# Designing an antibody Fv against a winged helix-turn-helix protein

The starting design is an antibody Fv whose predicted position on its target is unsettled. That target is an ArnR1-like winged helix-turn-helix domain-containing protein from Candidatus Nitrosocosmicus oleophilus.

Target sequence: MLLSLKEDLIVKILEISKEGIAKSKIFESLTYLSKSQINRTLAYIVDNRMLQFTEINLQYVTTDKGLSYLEDRYNQKL

Starting design: VH: QVQLQQSGTELVMPGASVKMSCKASGYTFTSYSMHWVKQRPGQGLEWIGSIIPYNGKTSHNEKFKGKATLTVDESSSTAYMQLSSLTSEDSAVYFCSREYRGLDYFDYWGQGTSVTVSS VL: DIVLTQSPAILSVSPGERVSFSCRASQNIGDYLHWYQQRTNESPRLIIKYADMLQSGIPSRFSGSGSGTDFTLSINSVESEDIADYYCQQTESLPYTFGGGTKLELK

The predicted pose of the binder on its target:
Amino acid sequence: MLLSLKEDLIVKILEISKEGIAKSKIFESLTYLSKSQINRTLAYIVDNRMLQFTEINLQYVTTDKGLSYLEDRYNQKL
Amino acid sequence: QVQLQQSGTELVMPGASVKMSCKASGYTFTSYSMHWVKQRPGQGLEWIGSIIPYNGKTSHNEKFKGKATLTVDESSSTAYMQLSSLTSEDSAVYFCSREYRGLDYFDYWGQGTSVTVSS
Amino acid sequence: DIVLTQSPAILSVSPGERVSFSCRASQNIGDYLHWYQQRTNESPRLIIKYADMLQSGIPSRFSGSGSGTDFTLSINSVESEDIADYYCQQTESLPYTFGGGTKLELK
């Protein structure tokens, strides 16, 4: 499944988005990845309600569901 | 139940202006950018521009700067587009569409407003 | 502006056949490519986002592939409700642009 290849990227995006982050800063934090890989992962995370976007400051913020995902990943030691 | 309800058909004279509306319901209006798209008969789709409802900031396709003016009324959850100095080239169906959460694709579209500029 | 060239202009197929739609970009757009379906007298409807991600509520017979400049939309078993025009859209750079469309019709 494509999901297992992306789990580290999902975790990283959720981690850096805890306090709010602009899309441009996400790209800058992950320069070793293509913008398309990042955007595909953002679409997945937002669709699954782990990340929210606000027009007020144009930032992504990790939701409570996203924080729970992080906790589960840490507890499972993947 | 996301819905974008657009205003009705416009028959207008050359040189005039027309202002059409796109009323949003079923979601938080200020959380999604609104886009406008032109479709001429027998032709494809052309992106006009966008507006951020929260602060009213716009972006335009250069072809439509001076032609299209984009505004919103946050209190009524309605986006507007005004077309000025109409010519036959402006006869088309105009759609509003919602950008999904800053991810640049359009997940819901209005039903379209038909504009006919008489000769 | 980035030009998207869709081919063929018209696809004529029988129900149950597999069909593929082509979209070619004039420059590398990564996977910033989305597909829309437009039935006669209707507004466009999002089918595929970011080249290969199926939109919620769209039947699994639809799929997308490609990156860079060459993109494909596929329907693995065409149904009568799939009769429509199909458009690709790039959002890599402003202005956003659409392809000229491909019309799907039944034989």

All structures and outcomes here are computed predictions, with no binding measured. Residues are numbered sequentially along each chain, not by an antibody scheme. Each candidate is compared with its parent, the best design so far.

## Heavy-chain S33N/L103K and light-chain Y50F

This candidate scores below the starting design and is dropped. Neither has a reliable placement, so contacts cannot explain the difference.

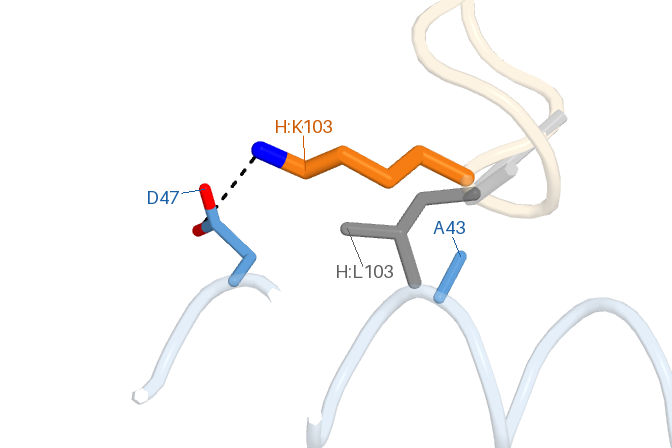
Heavy-chain L103K near target Ala43 and Asp47, with the parent overlaid on the new pose (old side chain gray, new orange, target blue). Throughout, dashed lines are the polar contacts of just the one model drawn; the text follows the consensus of the predictions, so the two can differ.

## Heavy-chain Y100F

Y100F is predicted to be advantageous and is carried forward. The Fv now adopts a defined pose, with Phe100 of CDR-H3 against target Val46, Gln52, Phe53 and Tyr60. Only a hydroxyl is removed, which suggests that this largely hydrophobic patch prefers a ring without a polar tip.

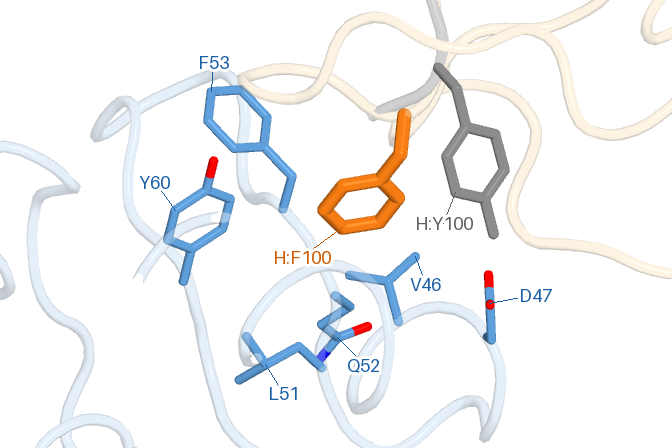
Heavy-chain Y100F beside target Val46, Gln52, Phe53 and Tyr60.

## Heavy-chain L103R/Y105R

The pair scores far below the parent. In the parent's CDR-H3, Leu103 rests on target helix residues Leu42, Ala43 and Val46, and Tyr105 on Ala43. With two arginines the pose becomes uncertain, plausibly because their bulk and charge suit this nonpolar surface poorly.

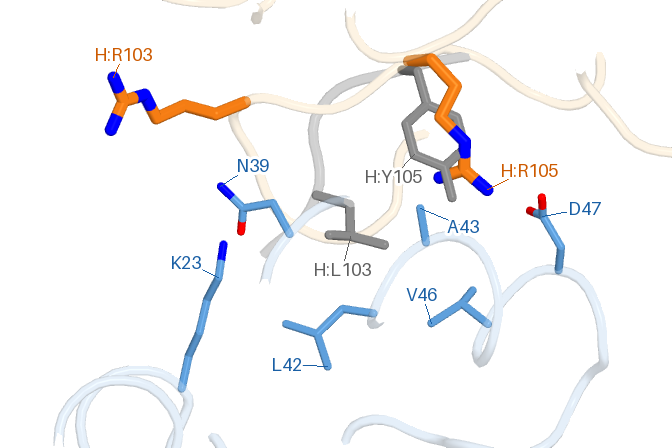
Heavy-chain L103R/Y105R overlaid on the parent's pose, near target Leu42, Ala43 and Val46.

## Heavy-chain F100D/R101E

These mutations are predicted to be damaging. Asp100 gives up the aromatic packing and brings a negative charge near target Asp47. Glu101 loses the arginine's salt bridge to target Glu55 but retains contact with Phe53 and Tyr60. Either mutation could contribute.

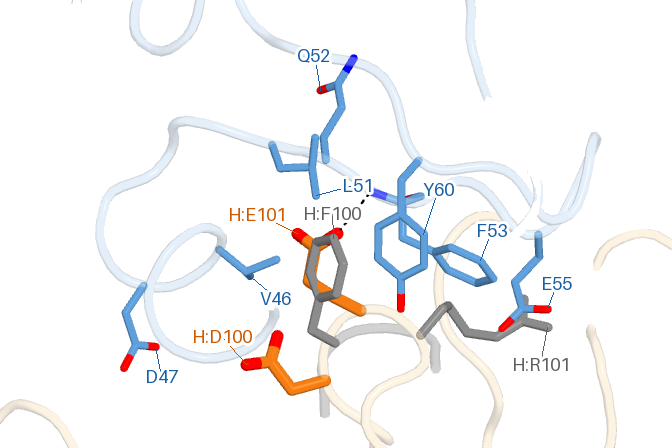
Heavy-chain F100D/R101E with target Val46, Asp47, Phe53, Glu55 and Tyr60.

## Heavy-chain I52F and light-chain Y32G

This candidate scores above the parent and replaces it. In CDR-H2, Ile52 only grazes target Glu55, whereas Phe52 lies against target Leu58. In CDR-L1, Gly32 gives up the tyrosine's hydrogen bond to target Asn39. The pose shifts, and heavy-chain Thr28 and Ser31 gain hydrogen bonds to target Glu55, so the benefit may lie in how the whole Fv sits.

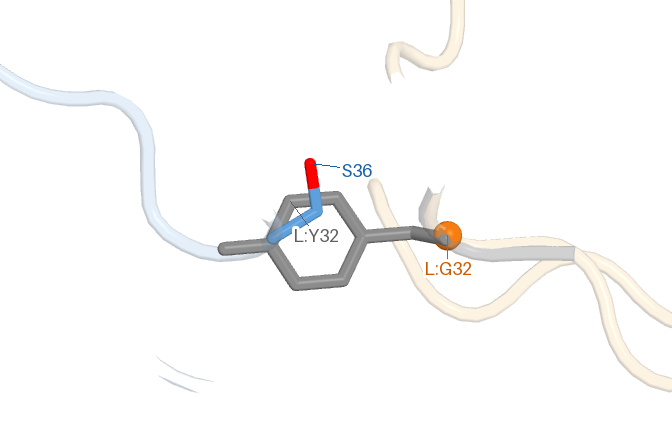
Light-chain Y32G near target Ser36, with the parent overlaid on the new pose.

## Heavy-chain L103G and light-chain D52N/E92G

Together these are predicted to be severely damaging. Gly103 has no side chain to cover the target helix, Asn52 reduces a salt bridge with target Arg40 to a hydrogen bond, and Gly92 loses a hydrogen bond to target Ser36. The Fv also moves, parting heavy-chain Asp104 from target Lys35. No single loss can be blamed.

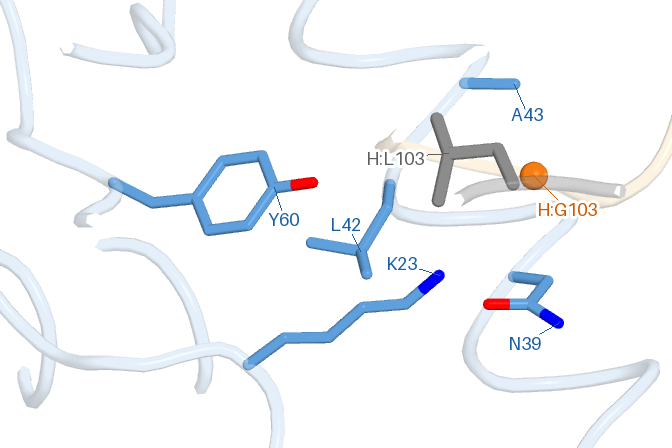
Heavy-chain L103G near target Lys23, Asn39, Leu42 and Ala43.

## Heavy-chain S31G/L103F

The candidate scores below the parent. Phe103 keeps the leucine's helix contacts and also reaches target Lys23, but Gly31 in CDR-H1 loses its packing and hydrogen bond at target Glu55. That loss may outweigh the gain, or the larger ring may fit less well.

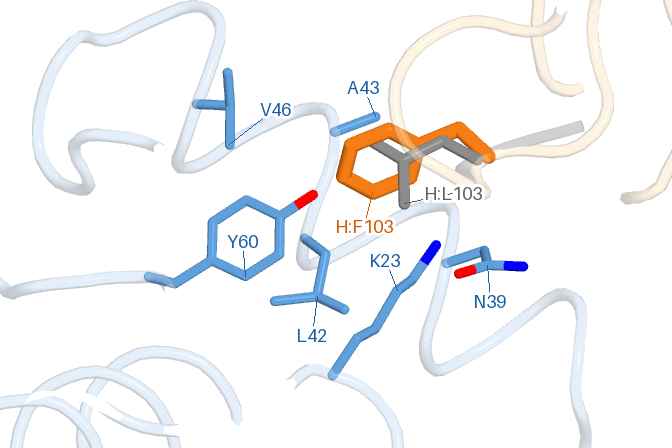
Heavy-chain L103F with target Lys23, Asn39, Leu42 and Ala43.

## Heavy-chain Y32R/R101M/L103E

This set is predicted to be tolerated, with no clear gain, so the parent stays. Arg32 replaces a hydrogen bond to target Glu55 with a salt bridge, and Met101 lies against target Val46, Phe53 and Tyr60. Glu103 trades helix packing for a salt bridge to target Lys35, while heavy-chain Asp104 loses its own. Gains and losses appear to cancel.

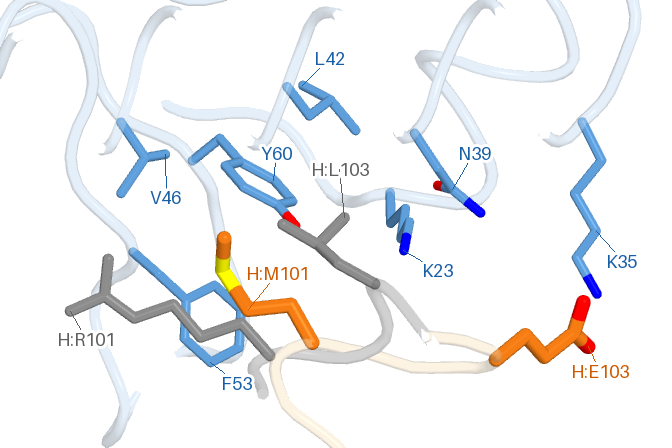
Heavy-chain R101M/L103E with target Lys35, Asn39, Val46, Phe53 and Tyr60.

## Light-chain D31F/M53I

The pair scores above the parent and is kept. Phe31 gives up a salt bridge to target Arg40, but packs against Gln37 and Arg40 and makes a backbone hydrogen bond to Ser36. Ile53 contacts target Arg40 and Tyr44, where methionine meets Ala43 and Tyr44. Light-chain Tyr50 also gains a hydrogen bond to target Asn39. Together, these contacts seem to repay the lost charge pair.

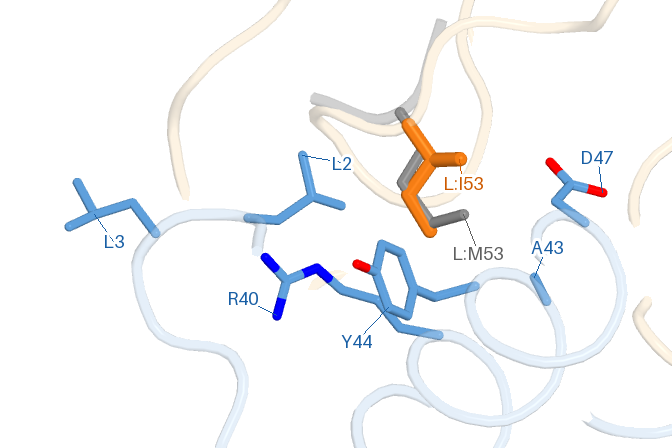
Light-chain M53I beside target Arg40, Ala43 and Tyr44.

## Heavy-chain G102S and light-chain D52P

This combination is predicted to be damaging. Ser102 preserves the backbone hydrogen bond to target Lys23, while Pro52 in CDR-L2 loses the salt bridge to target Arg40. The missing bridge is the likelier cause, though both mutations also restrict the backbone.

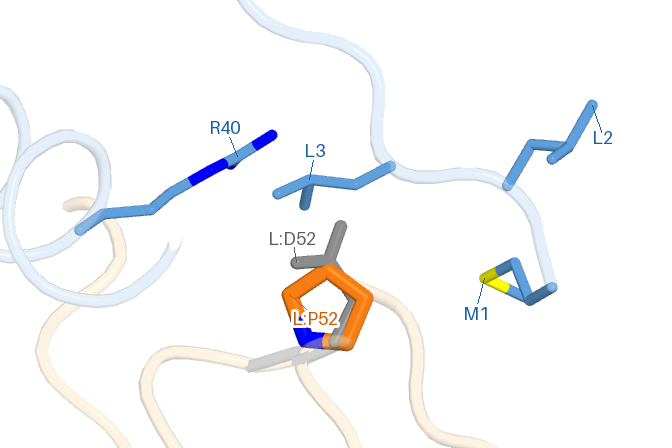
Light-chain D52P near target Met1 and Arg40.

## Heavy-chain Y54G/R101E/D104E

These mutations are predicted to be advantageous, and all three enter the parent. Gly54 loses contact with target Leu58, while Glu101 keeps the arginine's contacts with target Phe53 and Tyr60. The longer Glu104 retains the salt bridge to target Lys35 and adds packing there, though it loses a hydrogen bond to Asn39.

Heavy-chain Phe100 now meets target Phe53, and the backbone of light-chain Glu92 bonds to target Lys35. Credit cannot be divided, but the acceptance of R101E here hints that F100D is the costlier half of the earlier pair.

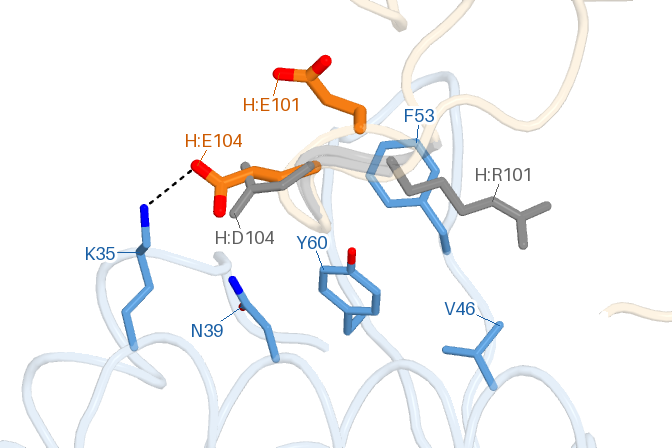
Heavy-chain R101E/D104E with target Lys35, Asn39, Phe53 and Tyr60.

## Light-chain Y50N/D52W

This candidate scores below the parent. Tyr50 spans target Ser36, Asn39 and Arg40, whereas the smaller Asn50 reaches only Arg40. Trp52 merely brushes that arginine and cannot form a salt bridge. CDR-L2 thus loses both packing and charge pairing.

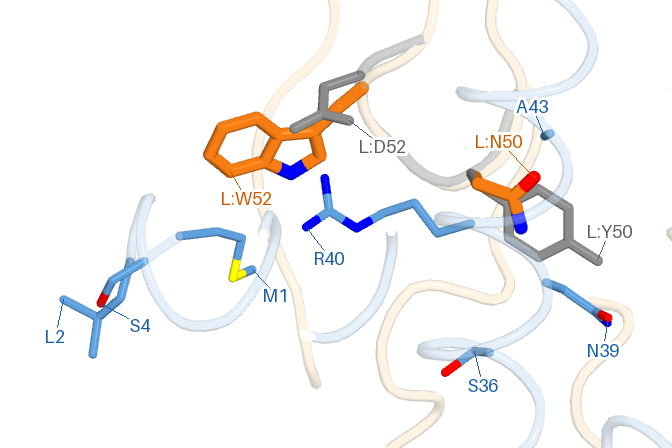
Light-chain Y50N/D52W beside target Ser36, Asn39 and Arg40.

## Heavy-chain T28R and light-chain G32H/D52Q

The trio is predicted to be damaging. Arg28 reaches target Ile56 but loses the threonine's side-chain hydrogen bond to Glu55. His32 picks up contacts with target Ser36 and Asn39 as light-chain Tyr50 loses some of its own there. Gln52 offers target Arg40 a hydrogen bond without a charge. The new contacts apparently fail to compensate.

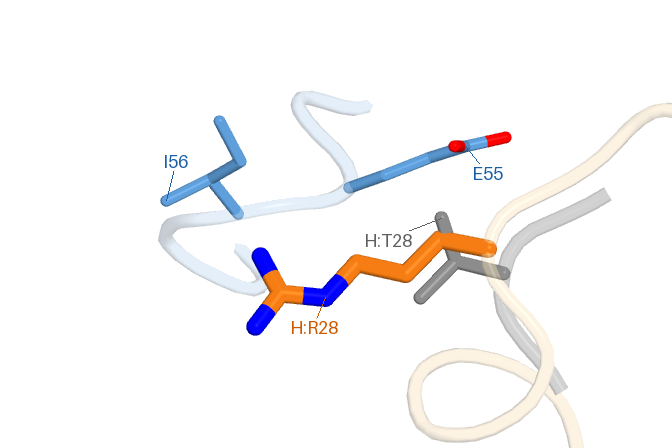
Heavy-chain T28R with target Glu55 and Ile56.

## Light-chain E92K

On its own, E92K scores below the parent. Glu92 in CDR-L3 makes a backbone hydrogen bond to target Lys35, whereas Lys92 has no lasting contact. Repulsion between the lysines may push the loop away.

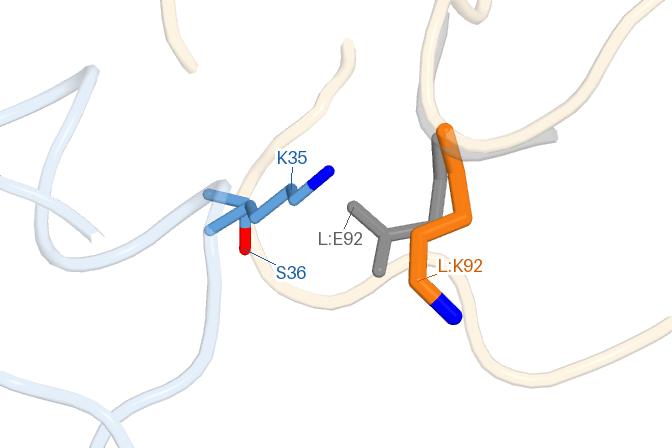
Light-chain E92K near target Lys35 and Ser36.

## Heavy-chain L103I and light-chain I53M

This candidate scores about level with the parent and is not adopted. Ile103 still covers target Asn39, Leu42 and Ala43, and Met53 still meets target Arg40, Ala43 and Tyr44. Both sites seem to accept similar nonpolar side chains.

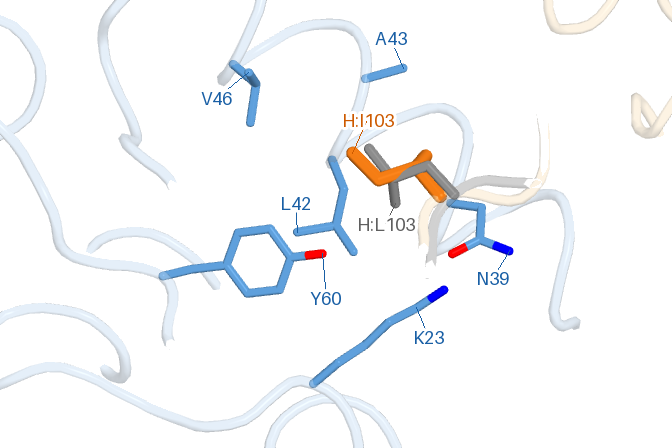
Heavy-chain L103I beside target Asn39, Leu42 and Ala43.

## Heavy-chain F52Y/L103R and light-chain I53R

The combination scores far below the parent. Tyr52, like phenylalanine, only skims target Leu58. Arg103 keeps its place on the target helix, but Arg53 puts a positive charge near target Arg40. Heavy-chain Phe100 also loses target Phe53, and light-chain Thr91 loses its bond to target Lys35. Repulsion and disturbed neighbouring contacts probably both matter.

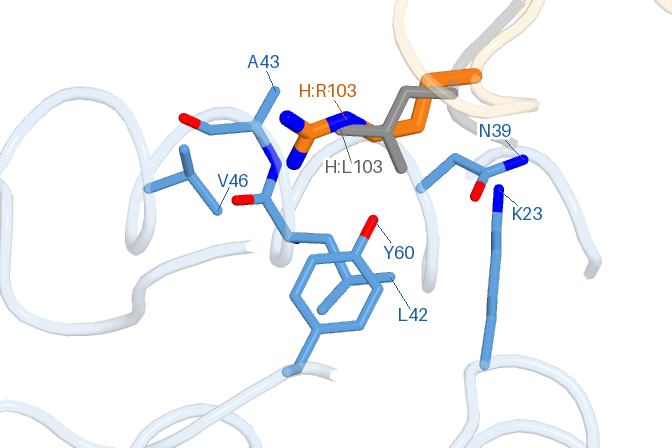
Heavy-chain L103R with target Asn39, Leu42, Ala43 and Val46.

## The final design

The best design carries heavy-chain I52F/Y54G/Y100F/R101E/D104E and light-chain D31F/Y32G/M53I. It scores far above the start, and its interface is predicted with confidence.

Final sequence: VH: QVQLQQSGTELVMPGASVKMSCKASGYTFTSYSMHWVKQRPGQGLEWIGSIFPGNGKTSHNEKFKGKATLTVDESSSTAYMQLSSLTSEDSAVYFCSREFEGLEYFDYWGQGTSVTVSS VL: DIVLTQSPAILSVSPGERVSFSCRASQNIGFGLHWYQQRTNESPRLIIKYADILQSGIPSRFSGSGSGTDFTLSINSVESEDIADYYCQQTESLPYTFGGGTKLELK

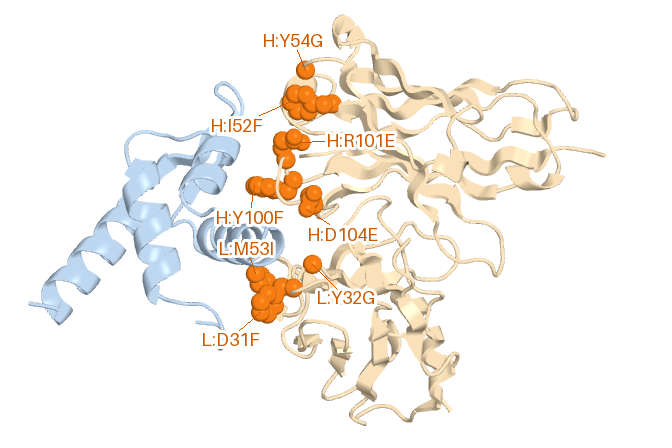
The final complex, with the target pale blue, the binder pale orange and the mutated side chains as orange spheres.

## What this target wants from a binder

The predictions favor a nonpolar centre in CDR-H3: phenylalanine at heavy-chain 100 against target Val46 and Phe53, and leucine or isoleucine at heavy-chain 103 against target Leu42 and Ala43. Between them, the binder's backbone bonds to target Tyr60 and Lys23, and the side chain at 101 can vary. Light-chain Phe31, Tyr50 and isoleucine or methionine at 53 extend the packing around target Arg40.

Around this centre, they favor complementary charges and hydrogen bonds. Heavy-chain Glu104 pairs with target Lys35, light-chain Asp52 with target Arg40, and light-chain framework Lys49 with target Asp47. Heavy-chain Thr28, Ser31 and Tyr32 hydrogen-bond to target Glu55, and the backbones of light-chain Thr91 and Glu92 to target Lys35.

They disfavor positive charge at light-chain 53 or 92, aspartate at heavy-chain 100, a basic residue or glycine at heavy-chain 103, and every replacement tried for light-chain Asp52. Only heavy-chain Y100F and light-chain E92K are tested alone, so the other preferences are inferred from contacts and combined mutations.